Target, a putative amidase domain-containing protein from Bacillota: MLKETGYRRKDALLYAKQWALSRNPRYLDFENMGGDCTNFASQCIYAGSGVMNYTPTTGWYYNSGWDRTPSWTGVEYLYKFLVGNRSVGPYAVETEEAGAQPGDIVQLGNADGFYHSPVIVYVSPGHIFVAAHTYDAYMRPLDSYIYEKARFLHIQGVRSW

Starting binder: RRRFRFFRRFNRLFRRMEYYAKEIARNGGGRGRRRAVRRFVRLFRKLVKRGADDEEIAYVQNMLYKYLDPDTSQRIFRRLRKLL

Predicted structure:
């Protein structure tokens, strides 16, 4: 029976602070392969979750740079996994900006789709600050990015067996 | 290696593989897709025989995810994994 184990936001934020301006050698750096932003976001979420979802193709896991699911490194695939996950691992709902909390993900897009997955690390009235890879940033104002649309993924919890 | 342009010893081979990844995507199904997949796999075999490392193999997997749906990409990559 699946049980709720909670999303440890503080652990996700500690991970983001530790690695936003560097690279954890446990993970391949995807910067020269189209960007590392979603890989970094997945690492932060995993730090707060403690579990992966090993469902082939549609899960969310990283064993090595070539043994991972698309959702670990892909903006749209991370979104689809998080909002659709009824099984093991983290899960999220899309929320308004006002509902976003530190440890959540914001995804940035344009007319062609969503292309960036910053991790929210600080929130104050009217201001959101993020950590991201490609380009590396810690405590960068969300409104300093140029984008046409954003969606906020509020991580509601984590399920494990 | 900071600010390396994408210097890969296999740049020409990667470009040829990318062409066939796009061909797989363009062909939807049937004989055209199967031929494009066989050519992609043949090029990957050459890449492996020349000693591709984990980063270079990950680049190929990323190429599939870029142009193809996840199911198709994983099916093709299962064939590639057998060559490793």
């Amino acid at each position: 029976m699946l049980k709720e184990t909670g999303y440890r936001r503080k652990d996700a934020l500690l991970y983001a602070k530790q690695w936003a301006l560097s690279r954890n050698p446990r993970y391949l750096d995807f910067e020269n392969m189209g960007g590392d932003c979603t890989n970094f976001a997945s690492q932060c979420i995993y730090a707060g979750s403690g579990v992966m979802n090993y469902t082939p193709t549609t899960g969310w896991y990283y064993n090595s740079g070539w043994d991972r699911t698309p959702s670990w490194t892909g903006v749209e695939y991370l979104y689809k996994f998080l909002v659709g996950n009824r099984s093991v691992g983290p899960y999220a709902v899309e929320t308004e900006e006002a509902g976003a909390q530190p440890g959540d993900i914001v995804q940035l897009g344009n007319a062609d789709g969503f292309y960036h997955s910053p991790v929210i690390v600080y929130v104050s009235p009217g201001h959101i600050f993020v950590a991201a890879h490609t380009y590396d940033a810690y405590m960068r104002p969300l409104d300093s990015y140029i984008y046409e649309k954003a969606r906020f993924l509020h991580i509601q919890g984590v399920r494990s067996w | 290696r900071r600010r390396f342009r994408f210097f890969r010893r296999f740049n020409r081979l990667f470009r040829r593989m990318e062409y066939y990844a796009k061909e797989i995507a363009r062909n939807g199904g049937g004989r055209g897709r199967r031929r494009a997949v066989r050519r992609f796999v043949r090029l990957f075999r050459k890449l492996v025989k020349r000693g591709a490392d984990d980063e270079e193999i990950a680049y190929v997997q990323n190429m599939l995810y870029k142009y193809l749906d996840p199911d198709t990409s994983q099916r093709i990559f299962r064939r590639l994994r057998k060559l490793l």

All structures and binding outcomes described here are computed predictions, not measurements.

## Variant 1: F6P, P70A

Binder Phe6, in a loop, contacts target Asn32; binder Pro70, in helix 4, contacts target Pro70 and Tyr77. The edits are predicted to be neutral and are not kept. Pro6 has no stable contact, Ala70 retains only target Tyr77, and binder Tyr65 loses its hydrogen bond to the target Arg68 backbone. These contacts appear dispensable.

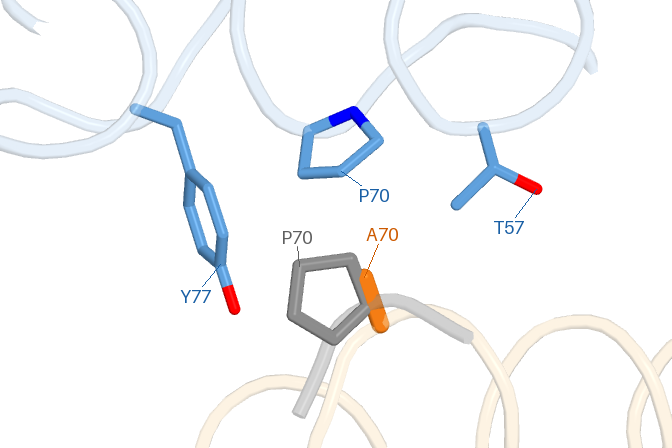
P70A beside target Thr57, Pro70 and Tyr77, with the old side chain gray, the new one orange and target residues blue. In every panel, a dashed line is a polar contact in that particular model; a bond that most other predictions lack is treated as absent in the text.

## Variant 2: F77W, R81V

In binder helix 4, Phe77 and Arg81 both lie against target Trp66, and Arg81 forms a salt bridge with target Asp67. Predicted affinity is lower, so the incumbent stands. The binder cannot be placed reliably. Valine cannot form the salt bridge and tryptophan may crowd the site; either could be responsible.

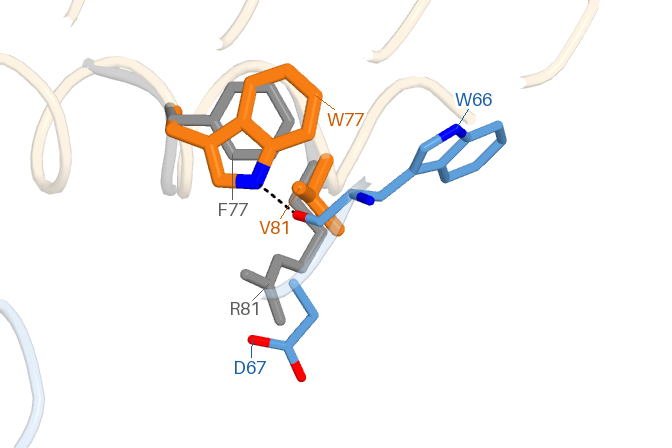
F77W and R81V with target Trp66 and Asp67.

## Variant 3: A58L

Binder Ala58, in helix 3, rests against target Gly65 and Trp66. Leucine is predicted to weaken binding and is dropped. The binding mode becomes uncertain, probably because the helix lies too close to the target loop for a larger side chain.

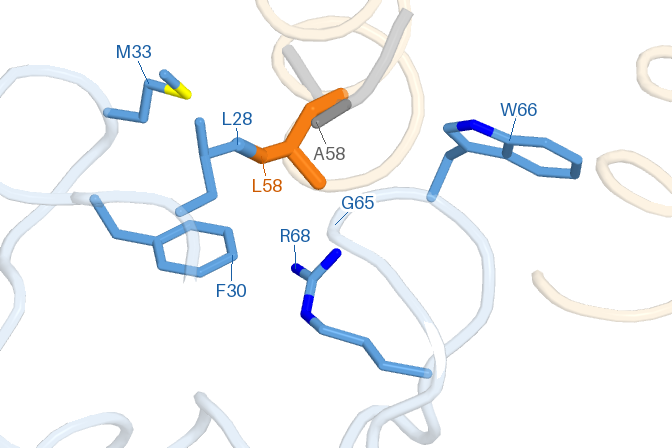
A58L amid target Met33, Gly65, Trp66 and Arg68.

## Variant 4: F4M, F6V

In the binder's N-terminal loop, Phe4 has no consistent partner and Phe6 touches target Asn32. The variant scores level with the incumbent and is set aside. Met4 takes over the Asn32 contact, which Val6 lacks, suggesting a loose, adaptable segment.

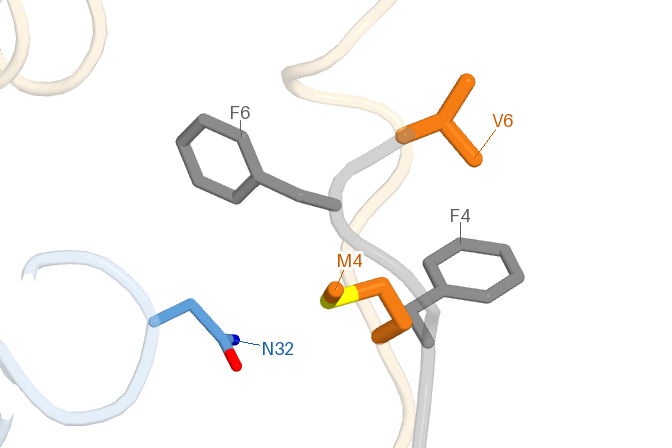
F4M and F6V near target Asn32.

## Variant 5: F4S, N62T

Binder Phe4 makes no lasting contact, while Asn62, in helix 3, hydrogen-bonds to target Arg68 and the Met33 backbone. Predicted affinity is much higher, and this variant becomes the incumbent. Ser4 also lacks a partner. Thr62 keeps only the Arg68 bond, and binder Tyr65 now leans on that arginine. The compact threonine may seat the helix better, although the two edits are not separated.

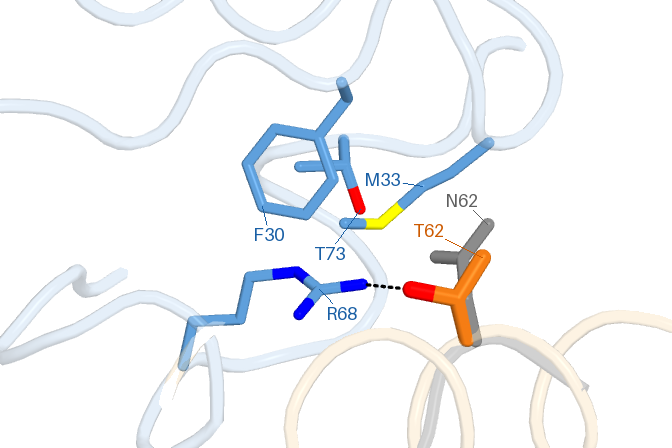
N62T with target Phe30, Met33, Arg68 and Thr73.

## Variant 6: D54N

Binder Asp54, in helix 3, touches and hydrogen-bonds to target Trp66. The edit is predicted to be strongly deleterious and is discarded. No dependable binding mode remains. Asparagine is similar in size, so the carboxylate's charge or its second acceptor oxygen probably matters.

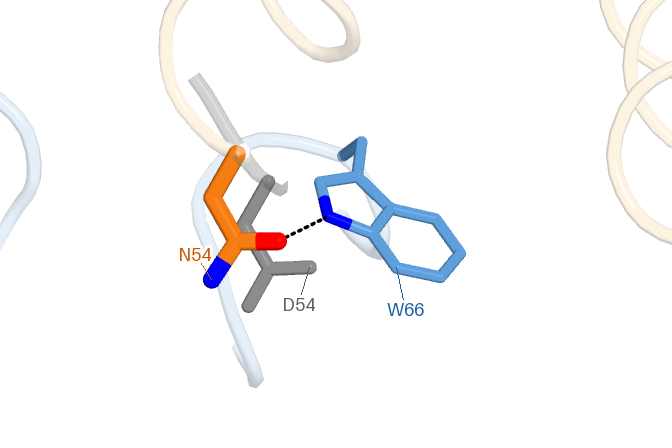
D54N beside target Trp66.

## Variant 7: Y59H, Q74N

Binder Tyr59, in helix 3, contacts target Met33; binder Gln74, in helix 4, contacts target Thr57. The variant scores below the incumbent, which is retained. His59 only grazes Met33, Asn74 hydrogen-bonds to Thr57, and binder Tyr65 leaves target Arg68. Binder Phe7 and Thr62 now reach Met33, but the new contacts apparently do not compensate for the two smaller side chains.

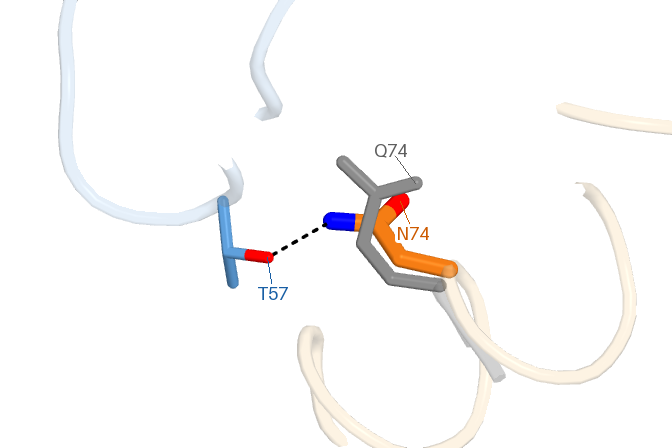
Q74N beside target Thr57.

## Variant 8: I57L, P70E

Binder Ile57, in helix 3, lies on target Trp66, and binder Pro70 meets target Pro70 and Tyr77. Predicted affinity is essentially unchanged, and neither edit is carried forward. Leu57 preserves the hydrophobic contact, and Glu70 keeps Tyr77. Binder Asp54 and Ala58 leave Trp66, but Asp54 bonds to target Ser64, and binder Phe44 and Phe7 reach target Trp66 and Met33, respectively. These exchanges may roughly cancel.

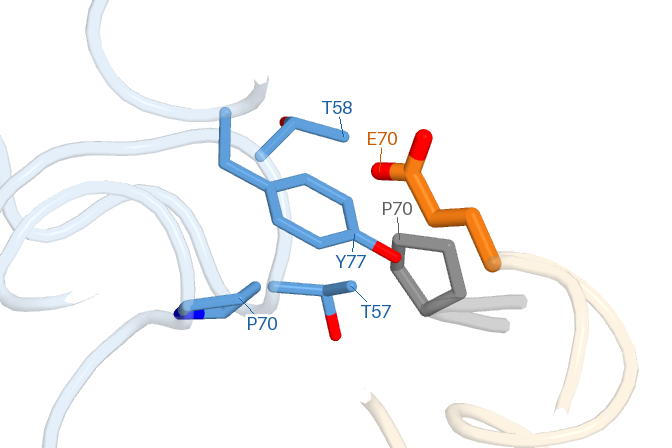
P70E with target Thr57, Thr58, Pro70 and Tyr77.

## Variant 9: Y59L, Q61W

Binder Tyr59 touches target Met33. Binder Gln61, also in helix 3, lies against target Trp66 and hydrogen-bonds to its backbone and to target Arg68. The pair is predicted to weaken binding sharply and is rejected. Placement of the binder is unreliable. Tryptophan is bulky and cannot reproduce the amide's hydrogen bonding, a plausible cause, though Leu59 may contribute.

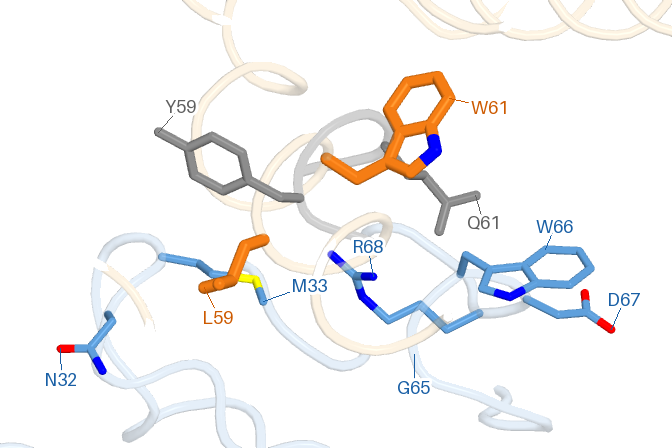
Q61W and Y59L, laid onto the earlier design's pose, with target Met33, Trp66 and Arg68.

## Variant 10: S4F, Y65I

Binder Ser4 has no regular partner. Binder Tyr65, in helix 3, spans target Arg68, Thr69 and Pro70 and hydrogen-bonds to the Arg68 backbone. The edits are predicted to be beneficial, giving a new incumbent.

The restored Phe4 brushes target Asn32, and Ile65 settles against target Pro70 and Tyr77. The binder shifts: its Asp54 trades a hydrogen bond to target Trp66 for bonds to Ser64 and the Gly65 backbone. Binder Ala58 leaves Trp66, and binder Thr62 loses its Arg68 bond. A compact hydrophobic residue may suit the proline and tyrosine rings, but the effect of Ile65 is not isolated.

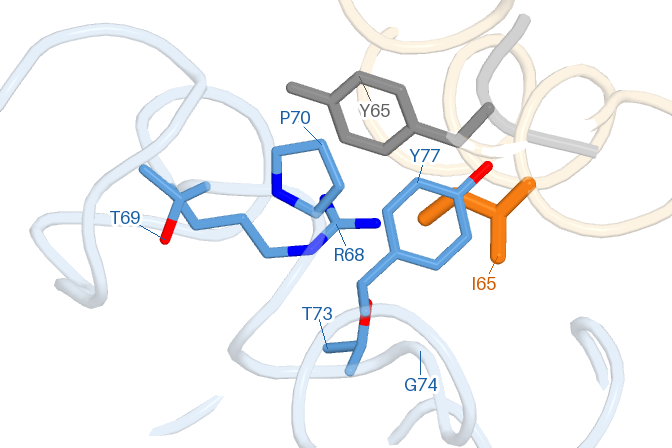
Y65I with target Arg68, Thr69, Pro70 and Tyr77.

## Variant 11: F6H, E55D

Binder Phe6 now has no persistent contact, while Glu55, in helix 3, touches target Leu28 and Met33. The variant scores on a par with the incumbent and is not adopted. His6 remains unengaged, the shorter Asp55 scarcely reaches either residue, and binder Phe7 gains Met33. The Glu55 contacts seem peripheral.

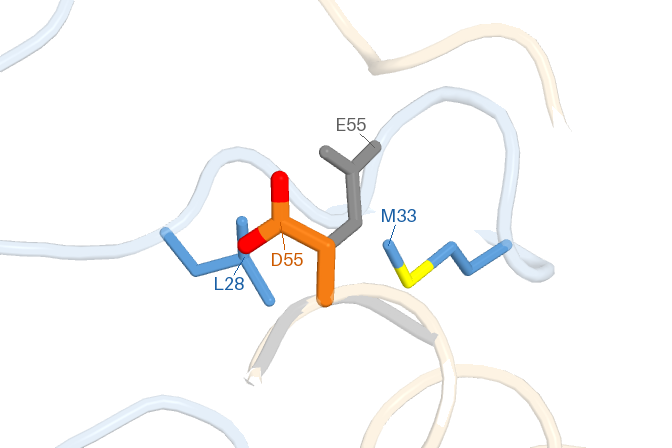
E55D near target Leu28 and Met33.

## Variant 12: Q74Y

Binder Gln74 contacts target Thr57 and Tyr77. Tyrosine is predicted to strengthen binding and joins the incumbent. It keeps both partners and adds target Thr58, Pro70 and Lys80. The broad ring probably covers this largely uncharged patch more fully than glutamine can.

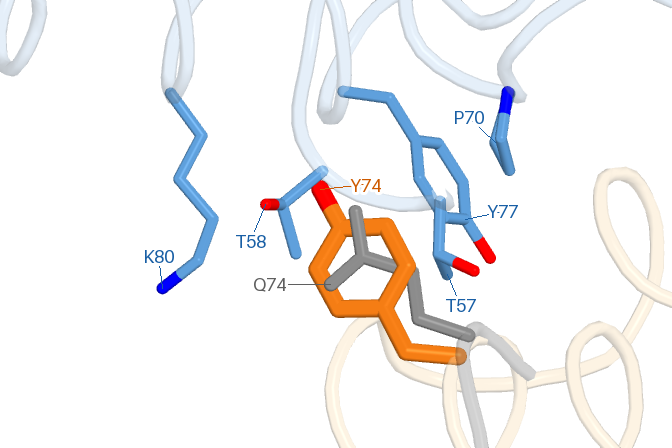
Q74Y among target Thr57, Thr58, Pro70, Tyr77 and Lys80.

## Variant 13: I57T, P70K

Binder Ile57 contacts target Trp66, and binder Pro70 now meets target Tyr77 and Lys80. Predicted affinity is far lower, and the incumbent is unchanged. The binder adopts no well-defined position. Threonine offers Trp66 less hydrophobic surface, and Lys70 could repel target Lys80. Both explanations fit the earlier tolerance of leucine at 57 and of alanine or glutamate at 70.

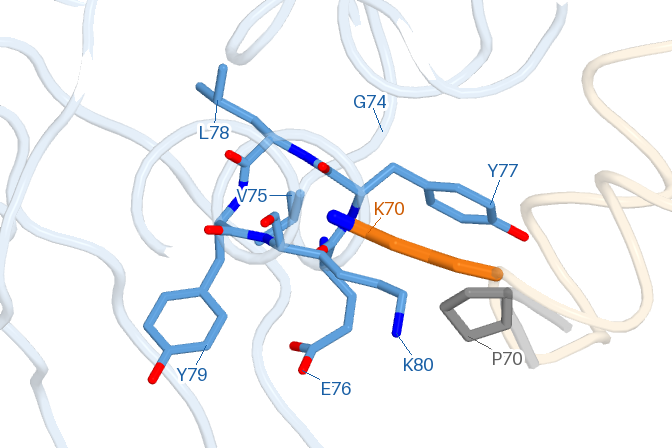
P70K, laid onto the earlier design's pose, near target Glu76, Tyr77 and Lys80.

## Variant 14: D69F, F77N

Binder Asp69, in the loop before helix 4, skims target Tyr77; binder Phe77 now rests on target Thr57 and Pro70. The variant scores far below the incumbent and is dropped. Its binding mode is unresolved. Replacing an interface ring with a small polar amide is a likely cost, although Phe69 could also disturb the loop.

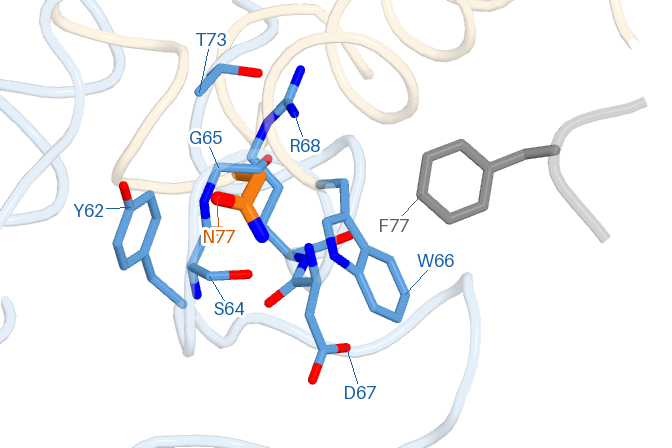
F77N, laid onto the earlier design's pose, near target Trp66, Asp67 and Arg68.

## Variant 15: R2I, I65W

Binder Arg2, in the N-terminal loop, forms a salt bridge with target Glu31; binder Ile65 contacts target Pro70 and Tyr77. The edits are predicted to be highly deleterious and are not kept. Ile2 has no stable partner, and Trp65 lies along target Arg68, Thr69 and Pro70, as tyrosine did. The binder shifts, its Asp54 exchanging bonds to target Ser64 and Gly65 for one to Trp66, and its Thr62 regaining the Arg68 bond. Either the lost salt bridge or displacement by the large ring could explain the result.

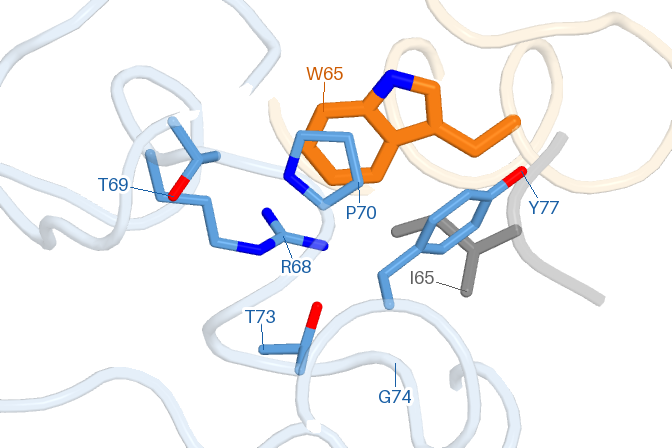
I65W with target Arg68, Thr69, Pro70 and Tyr77.

## Variant 16: D54M, I65F

Binder Asp54 hydrogen-bonds to target Ser64 and the Gly65 and Trp66 backbone, while binder Ile65 touches target Pro70 and Tyr77. The pair is predicted to weaken binding greatly, so the incumbent remains. No reliable complex emerges. Methionine cannot replace the carboxylate's bonds, consistent with the sensitivity seen in D54N; the share due to Phe65 is unknown.

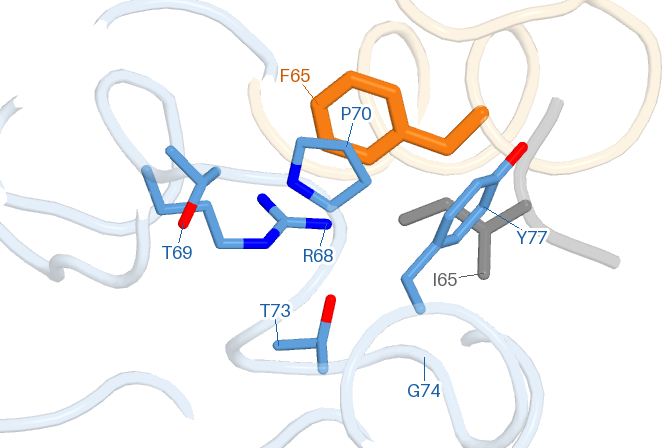
I65F with target Arg68, Thr69, Pro70 and Tyr77.

## Variant 17: Y59F, Q61N

Binder Tyr59 contacts target Met33, and binder Gln61 bonds to target Arg68 and the Trp66 backbone. Predicted affinity is much lower, and both edits are discarded. Phe59 retains Met33, but Asn61 hardly reaches either partner. Binder Thr62 and Phe77 also lose target Met33 and Thr57, respectively. The amide is probably one methylene too short, though the loss of the tyrosine hydroxyl is not tested alone.

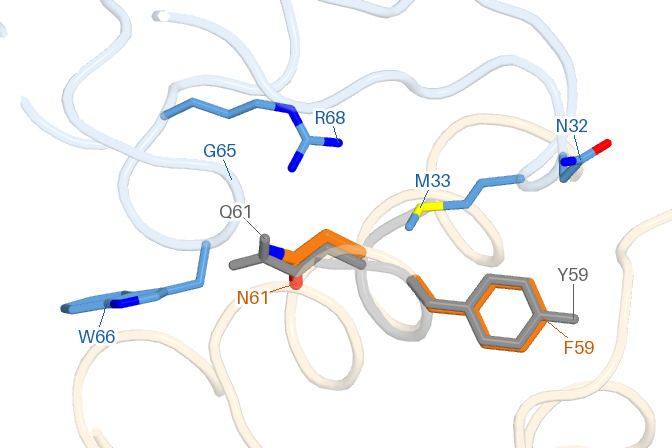
Q61N and Y59F with target Met33, Trp66 and Arg68.

## Variant 18: R1S

Binder Arg1, at the N-terminus, has no steady partner. The edit is predicted to be neutral and is not retained. Ser1 lightly touches target Arg23, and binder Arg81 loses a hydrogen bond to target Tyr61; neither change appears important.

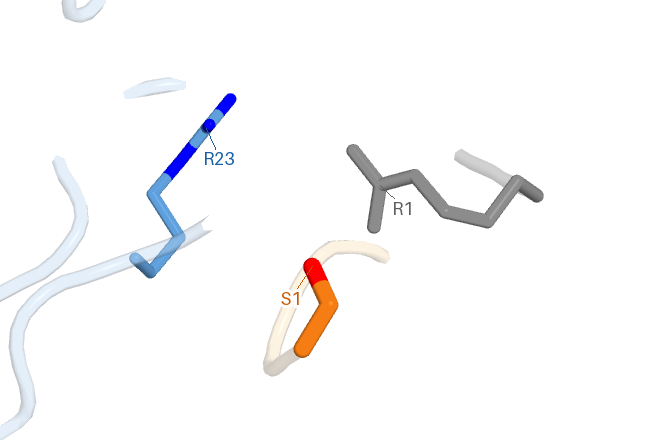
R1S near target Arg23, with the old binder laid onto the new pose.

## Best design and target preferences

The best design is variant 12, which differs from the start by N62T, Y65I and Q74Y. It scores far above the starting binder, and its interface is predicted with confidence.

Final binder: RRRFRFFRRFNRLFRRMEYYAKEIARNGGGRGRRRAVRRFVRLFRKLVKRGADDEEIAYVQTMLIKYLDPDTSYRIFRRLRKLL

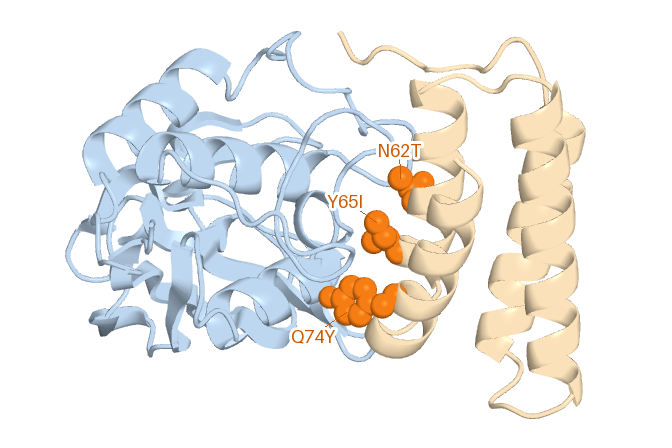
The final complex, with the target pale blue, the binder pale orange and side chains that differ from the start as orange spheres.

The predictions favor a binder whose helix 3 grips the target loop from Ser64 to Arg68. Binder Asp54 and Gln61 supply the hydrogen bonds, with a branched hydrophobic residue at 57 against target Trp66 and a small one at 58 against target Gly65. Threonine at binder 62 meets target Phe30 and Met33, and Tyr59 also covers Met33.

On the target patch formed by Thr57, Pro70 and Tyr77, the predictions favor tyrosine at binder 74, the only beneficial edit tested alone, together with Ile65 and Phe77. Binder Arg2 and Arg81 pair with target Glu31 and Asp67, though their individual value is untested. Binder positions 1, 4, 6 and 55 appear permissive.

The clearest changes to avoid in the binder are replacing Asp54 and enlarging Ala58. Paired edits also argue, less directly, against altering Gln61 or Phe77, a polar residue at 57, large aromatics at 65, and lysine at 70 beside target Lys80.